Researcher: Which surface of the target, a MoaD family protein from a Candidatus Bathyarchaeota archaeon, does this nanobody cover?

Modeller: A face of strands and neighbouring loops, with hydrophobic, polar and positively charged side chains. All structures and changes in binding here are computed, not measured.

Researcher: The target is: MAKVQVKFLSGFKGAVRGRSAEISIAGGSTVEDLLKHLCDEFGEPLRSLIFKNGKSIVENLIIFVNGRNILTINGVKTVLRDGDQIILSTPVAGG

The starting nanobody, our first reference, is: DVQLVESGGGLVQPGGSLRLSCAASESFFALYEWAWYRQGPGEQRELVAVIDTDDDTDYADSVKGRFTISRDNAKNMVYLLMSNLRPEDTAVYYCNRIDGGPWGQGTQVTVSS

Predicted complex (target, then binder):
């Protein structure tokens, strides 16, 4: 099991209680696996912020792992390690 | 057509302080999340601090307790107050929106005795 710290900014505030959560995930899990785990743990409205039509990860999701945007690593297939710091944000909803 | 001008860098001794400024020509400045990044010699640019639209902040572990990000929506300015500087903080510092965009020239911070 790996423990990761997830911090929620902007449009994710209000979808979870507080600004951060410590999440336990299986060793070898990816960012995509983490996103699914978060949806299972917190439900709506978090699920709708992450997945379009319940199937596709939304394109405007901003994710950093240890200060690196996942697009510079391996996207949603980026493998997570114990102690990783994750930032989740999306552009402010309301437009 | 966002333009970003970073300033306030310089040569400081270990333990010193600097205040970086970023002037942003951004029409909807207050609606974005802003961040400071840094790039050391031979390294990739990394996120250092972020401030969201409600002024909630987050920091890289390496700078927590030493750096403070802030902003002034009336002046379209983002700031980074750096305290207790260490040689490993030596880098070119950049500001940008958290979702990225054109980069400014950055401002050099050099920490050496």
């Amino acid at each position: 099991m790996a423990k990761v710290q997830v911090k929620f900014l902007s449009g994710f505030k209000g979808a979870v209680r507080g600004r951060s959560a410590e999440i336990s995930i299986a060793g070898g899990s990816t960012v995509e696996d983490l996103l699914k785990h978060l949806c299972d743990e917190f439900g709506e409205p978090l699920r709708s912020l992450i997945f379009k039509n319940g199937k596709s990860i939304v394109e405007n999701l901003i994710i950093f792992v240890n200060g690196r945007n996942i697009l510079t690593i391996n996207g949603v297939k980026t493998v997570l390690r114990d102690g990783d710091q994750i930032i989740l944000s999306t552009p402010v909803a309301g437009g | 057509d966002v333009q970003l001008v970073e300033s306030g860098g310089g040569l400081v001794q270990p333990g010193g302080s600097l205040r970086l400024s970023c002037a942003a020509s951004e029409s909807f400045f207050a609606l974005y999340e802003w961040a400071w990044y840094r790039q050391g010699p031979g390294e990739q640019r990394e996120l250092v601090a972020v401030i969201d639209t409600d002024d909630d902040t987050d920091y890289a572990d390496s700078v927590k307790g030493r750096f403070t990000i802030s902003r002034d929506n009336a002046k379209n300015m983002v700031y980074l107050l750096m305290s207790n500087l260490r040689p490993e903080d030596t880098a070119v510092y950049y500001c940008n929106r958290i979702d990225g965009g054109p980069w400014g020239q950055g401002t050099q911070v050099t920490v050496s005795s």

Numbering is sequential along each chain. In the nanobody's CDR2, Asp52 forms a salt bridge with target Lys13, and Thr57's backbone hydrogen-bonds to target Arg19. Which way does D52Y+T57D move binding?

Modeller: Downward: predicted binding deteriorates, and no reliable pose emerges. Tyrosine may crowd the site, but either substitution could be responsible.

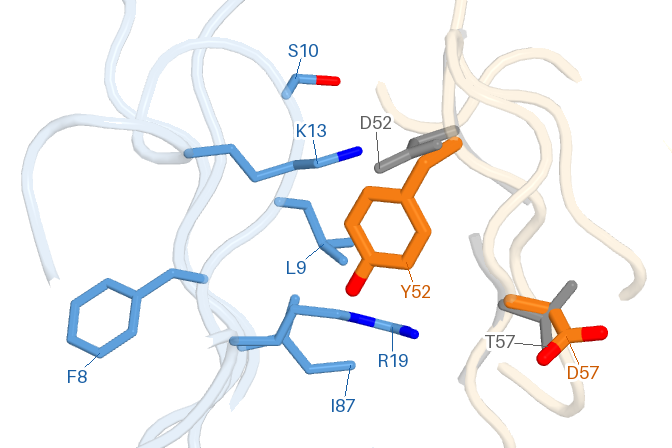
D52Y+T57D overlaid on the reference pose near target Lys13 and Arg19, with old side chains gray, new ones orange and target residues blue. The close-ups each come from a single predicted structure, whose polar contacts are dashed; the text counts only contacts that most of the models share.

Researcher: Binder Thr53 rests against target Val92, while Asp56 pairs with target Lys13 and Arg19. Does T53V+D56L+T57S favour binding?

Modeller: Predicted binding is about the same. The new residues only graze target Ser10 or Arg19, and several salt bridges disappear, so those seem dispensable here.

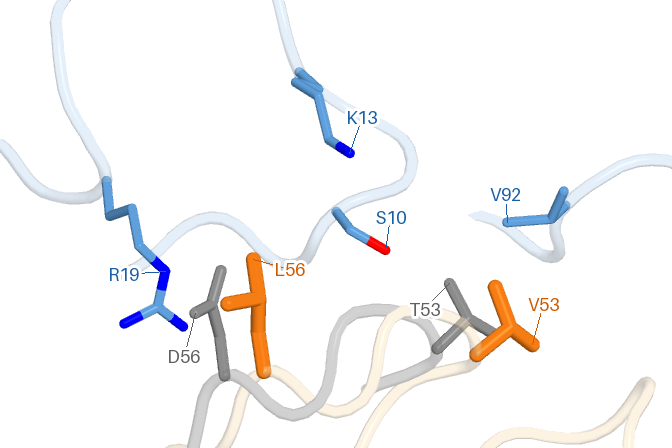
T53V and D56L beside target Ser10, Lys13, Arg19 and Val92.

Researcher: D52H+T53N+D56V replaces both aspartates facing target Lys13, plus the threonine against Val92. Help or hindrance?

Modeller: A large predicted hindrance, with no dependable pose. A ring at binder position 52 may again fit poorly, though it isn't tested alone.

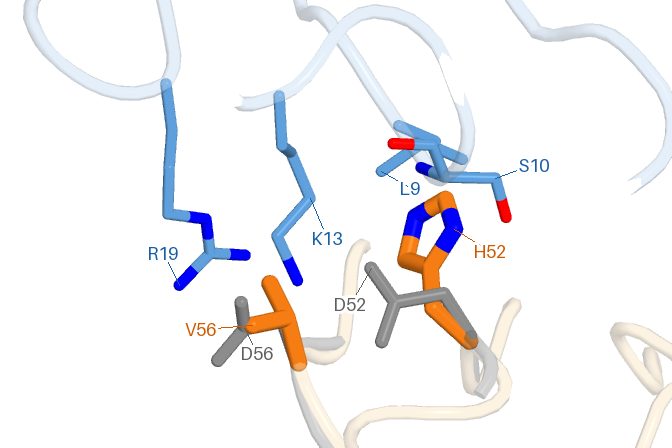
D52H and D56V overlaid on the reference pose near target Lys13 and Arg19.

Researcher: CDR3's Asp99 brushes target Ile62. Does D99G shift binding?

Modeller: No real shift is predicted. Glycine keeps that faint contact, suggesting the side chain contributes little.

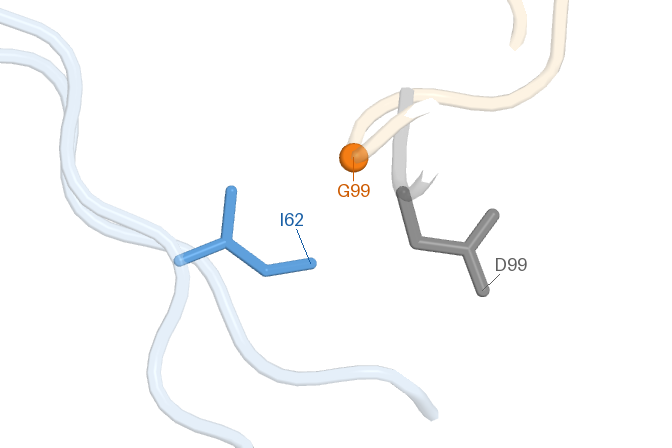
D99G beside target Ile62.

Researcher: CDR1's Leu31 grazes target Val92, and CDR3's Ile98 lies against target Phe64. Is L31F+I98P favourable?

Modeller: It disfavours predicted binding, and the pose becomes uncertain. Proline could distort CDR3, or phenylalanine could fit badly.

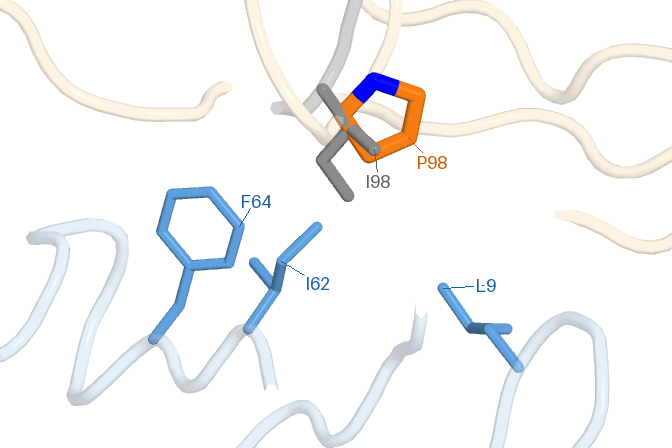
I98P near target Leu9, Ile62 and Phe64.

Researcher: What is your verdict on L31S+D52T, replacing that leucine and the aspartate paired with target Lys13?

Modeller: A predicted help, making this mutant the reference. Ser31 skims target Val92 and Ala93, and Thr52 skims Leu9 and Ser10. Binder Thr53 leaves Val92 and hydrogen-bonds to Ser10 through backbone and side chain. Compact, uncharged residues may let the loops settle, though the credit can't be divided.

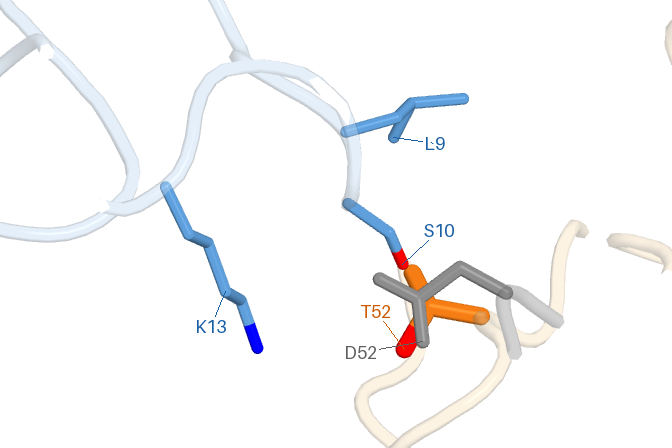
D52T near target Leu9, Ser10 and Lys13.

Researcher: Binder Glu33 hydrogen-bonds to target Ser10 and Ser89, Thr53 holds Ser10, and Asp58 pairs with target Lys7 and Arg19. Where does E33F+T53I+D58G take binding?

Modeller: Sharply downward in the prediction, without a trustworthy pose. Neither phenylalanine nor isoleucine has a side chain that can hydrogen-bond to Ser10, which may explain it.

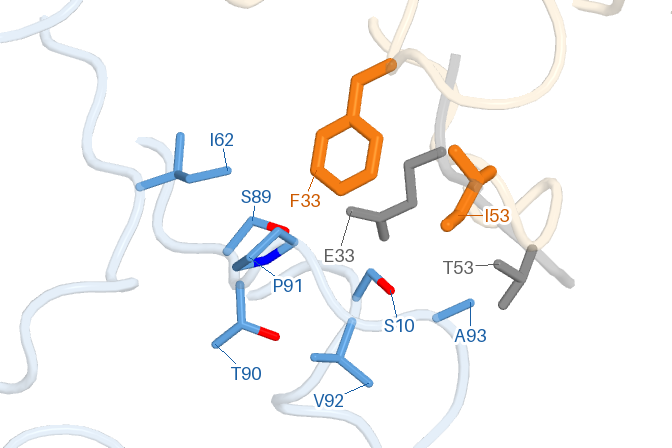
E33F and T53I near target Ser10, Ser89 and Val92.

Researcher: E33G+T52I+D99Y changes that glutamate and the binder's light contacts with target Leu9, Ser10 and Ile62. Favourable or unfavourable?

Modeller: Strongly unfavourable for predicted binding, with no clear pose. Losing the carboxylate is a plausible cause, as is the added bulk elsewhere.

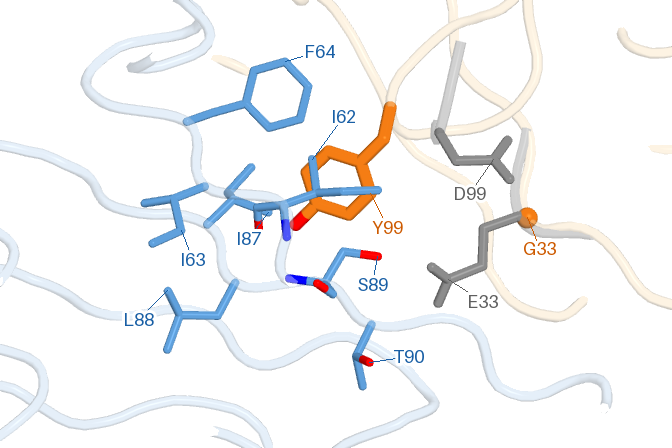
E33G and D99Y overlaid on the reference pose near target Ile62, Phe64 and Ser89.

Researcher: Does S31D+E33P+T53V help? It replaces the serine near target Val92 and both hydrogen-bond partners of target Ser10.

Modeller: It is a major predicted hindrance, again without a convincing pose. Valine was tolerated at binder position 53 earlier, so suspicion leans toward position 33, although Thr53 has since gained hydrogen bonds.

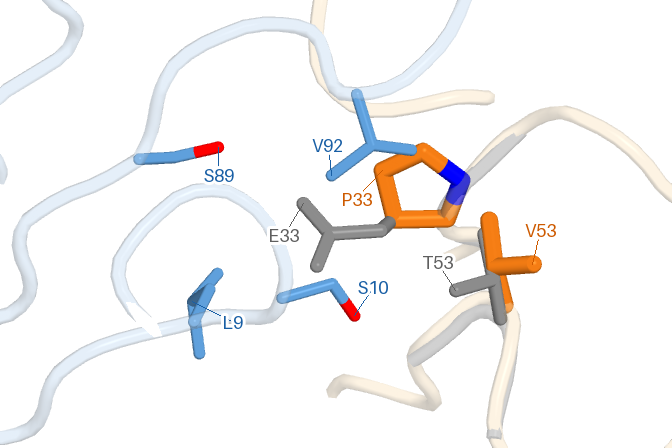
E33P and T53V overlaid on the reference pose near target Ser10 and Ser89.

Researcher: Binder Asp56 now packs and pairs with target Arg19, while Asp99 still brushes Ile62. Which direction for D56T+D99E?

Modeller: Predicted binding falls. Thr56 keeps the packing but loses the salt bridge, which may matter more in this reference. Glu99 stays marginal.

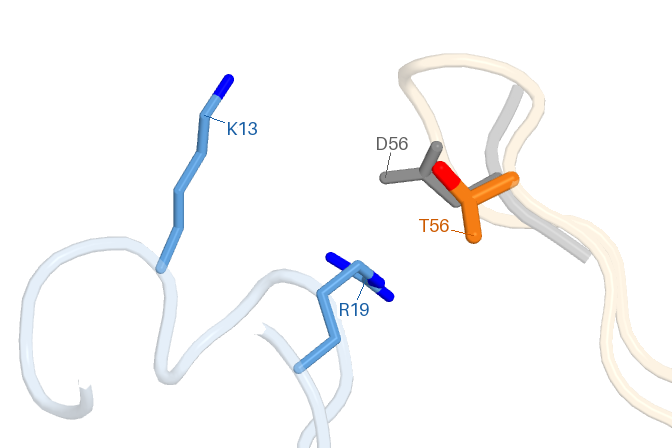
D56T near target Lys13 and Arg19.

Researcher: Does T53P+D56L favour binding? The old residues bond to target Ser10 and Arg19, respectively.

Modeller: It is predicted to disfavour it. Pro53, lacking a hydroxyl and a backbone NH, only grazes Ser10. Leu56 leans on Arg19, which loses its salt bridges to binder positions 56 and 58. Either polar loss could be costly.

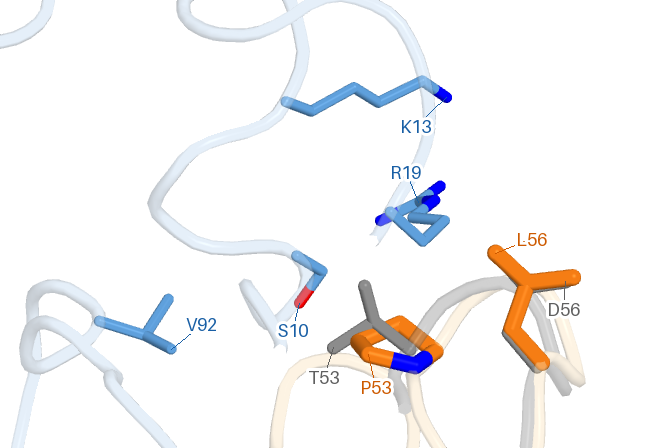
T53P and D56L near target Ser10 and Arg19.

Researcher: Binder Ser31 lightly touches target Val92 and Ala93. Your verdict on S31Y?

Modeller: A predicted hindrance. Tyrosine just reaches Val92, and binder Thr53 loses its backbone hydrogen bond to target Ser10. The ring may nudge CDR2 out of place.

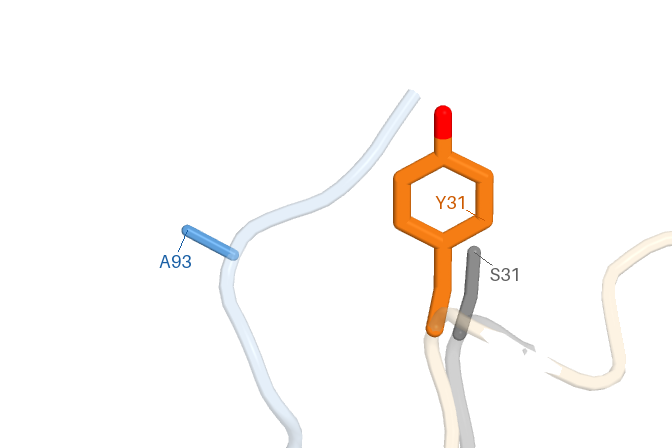
S31Y beside target Ala93.

Researcher: Binder Glu33 lies against target Leu9 and bonds to Ser10 and Ser89. Which way does E33D go?

Modeller: Upward: predicted binding improves, and this becomes the reference. Asp33 gives up Leu9 and Ser89 but packs against Ser10, still bonding to its backbone and side chain. The shorter acid probably allows a closer fit. Binder Asp54 gains a salt bridge to target Arg19 and Asp56 one to Lys7, while Asp58 loses both of its own.

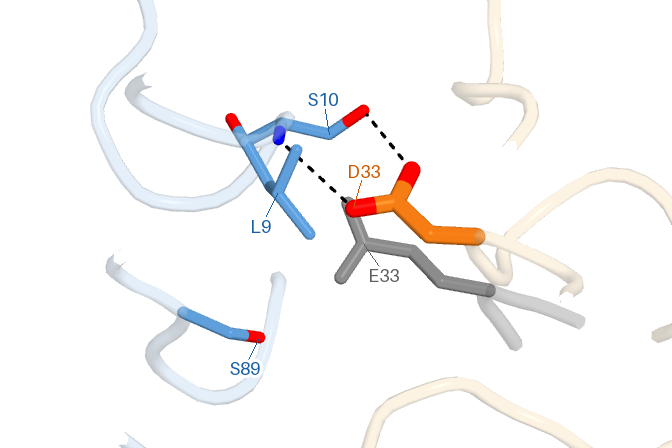
E33D near target Leu9, Ser10 and Ser89.

Researcher: Binder Ser31 grazes target Val92, and Ile98 packs against target Leu9, Phe64 and Ser89. Is S31M+I98T favourable?

Modeller: It neither favours nor disfavours predicted binding. Met31 stays peripheral, while Thr98 keeps Leu9 and hydrogen-bonds to Ser89. That may offset losing Phe64 and the binder's contacts with target Arg68 and, through Asp56, Arg19.

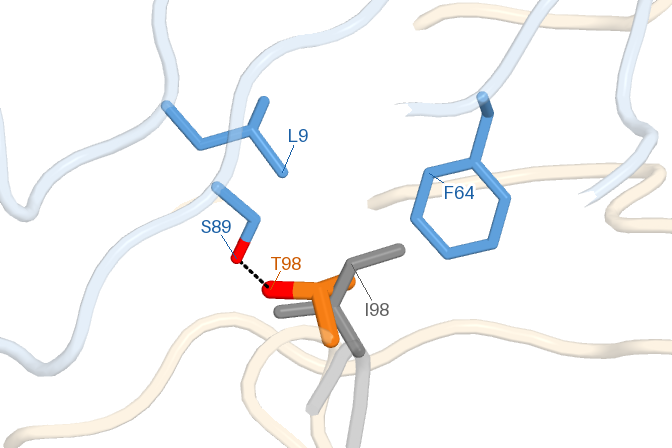
I98T near target Leu9, Phe64 and Ser89.

Researcher: Binder Asp33 holds target Ser10, and Asp54 pairs with target Arg19. Help or hindrance for D33H+D54E?

Modeller: A large predicted hindrance. The pose shifts, with His33 reaching target Thr90, Pro91 and Val92. Both new residues bond to Ser10, but binder Thr53 loses it entirely, so the ring may be disrupting that arrangement.

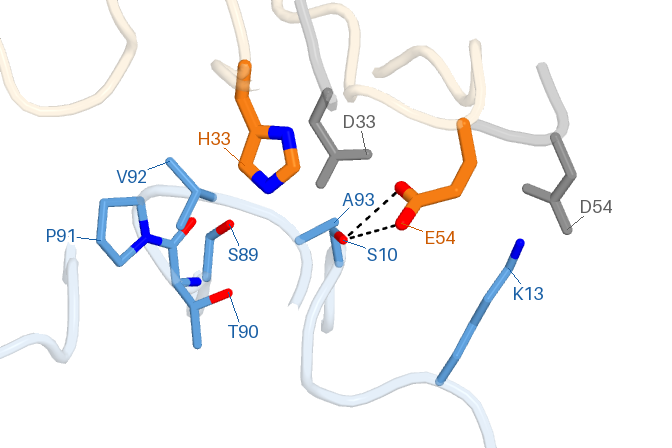
D33H and D54E near target Ser10 and the stretch from Ser89 to Ala93.

Researcher: Binder Phe28 has no steady contact, Asp58 rests on target Lys7, and Asp99 brushes target Ile62. Which direction for F28A+D58A+D99G?

Modeller: Predicted binding rises, giving a new reference. Ala28 skims target Gly94 and Gly95, Ala58 keeps the Lys7 packing, Gly99 stays marginal, and binder Thr52 now packs on target Leu9. Shedding an idle ring and unpaired acids may help, but the contacts don't single out a cause.

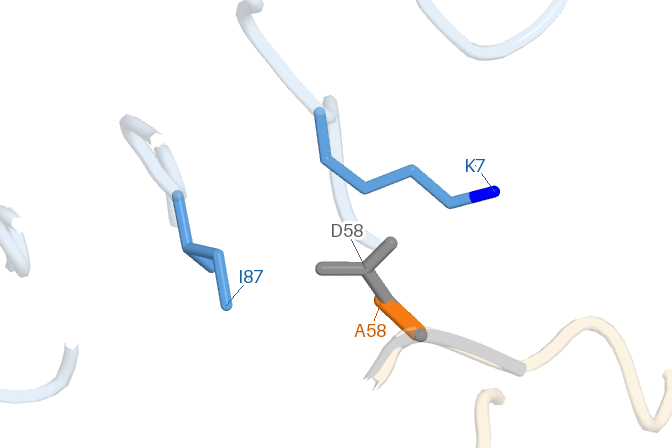
D58A near target Lys7 and Ile87.

Researcher: Which design is best overall?

Modeller: That one, carrying F28A+L31S+E33D+D52T+D58A+D99G. It has a confidently modelled interface and is predicted to bind far better than the start.

Its sequence is: DVQLVESGGGLVQPGGSLRLSCAASESAFASYDWAWYRQGPGEQRELVAVITTDDDTAYADSVKGRFTISRDNAKNMVYLLMSNLRPEDTAVYYCNRIGGGPWGQGTQVTVSS

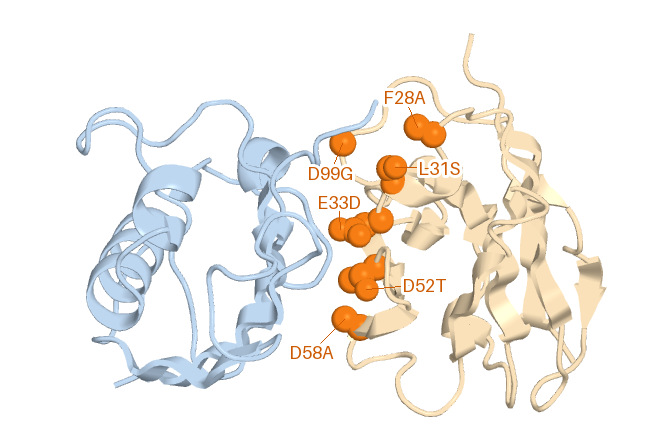
The final complex, with the target pale blue, the binder pale orange and side chains that differ from the start as orange spheres.

Researcher: What does this target want from a binder?

Modeller: The predictions favour a short acid at binder position 33 and threonine at 53, both hydrogen-bonding to target Ser10. Compact residues suit positions 31 and 52, and aspartates at 54 and 56 complement the target's basic patch at Lys7 and Arg19, while position 58 needs no charge.

Binder Val50, Thr52 and Ile98 cover target Leu9. Ile98 also joins framework Tyr37 and Leu47 against target Phe64, and Gln44 bonds to target Arg68 and Thr72, though these framework residues were never varied.

The predictions argue against rings at 31, 33 and 52, proline at 33, 53 and 98, and losing the acid at 33. Most of those warnings come from combined substitutions, so the individual blame remains uncertain.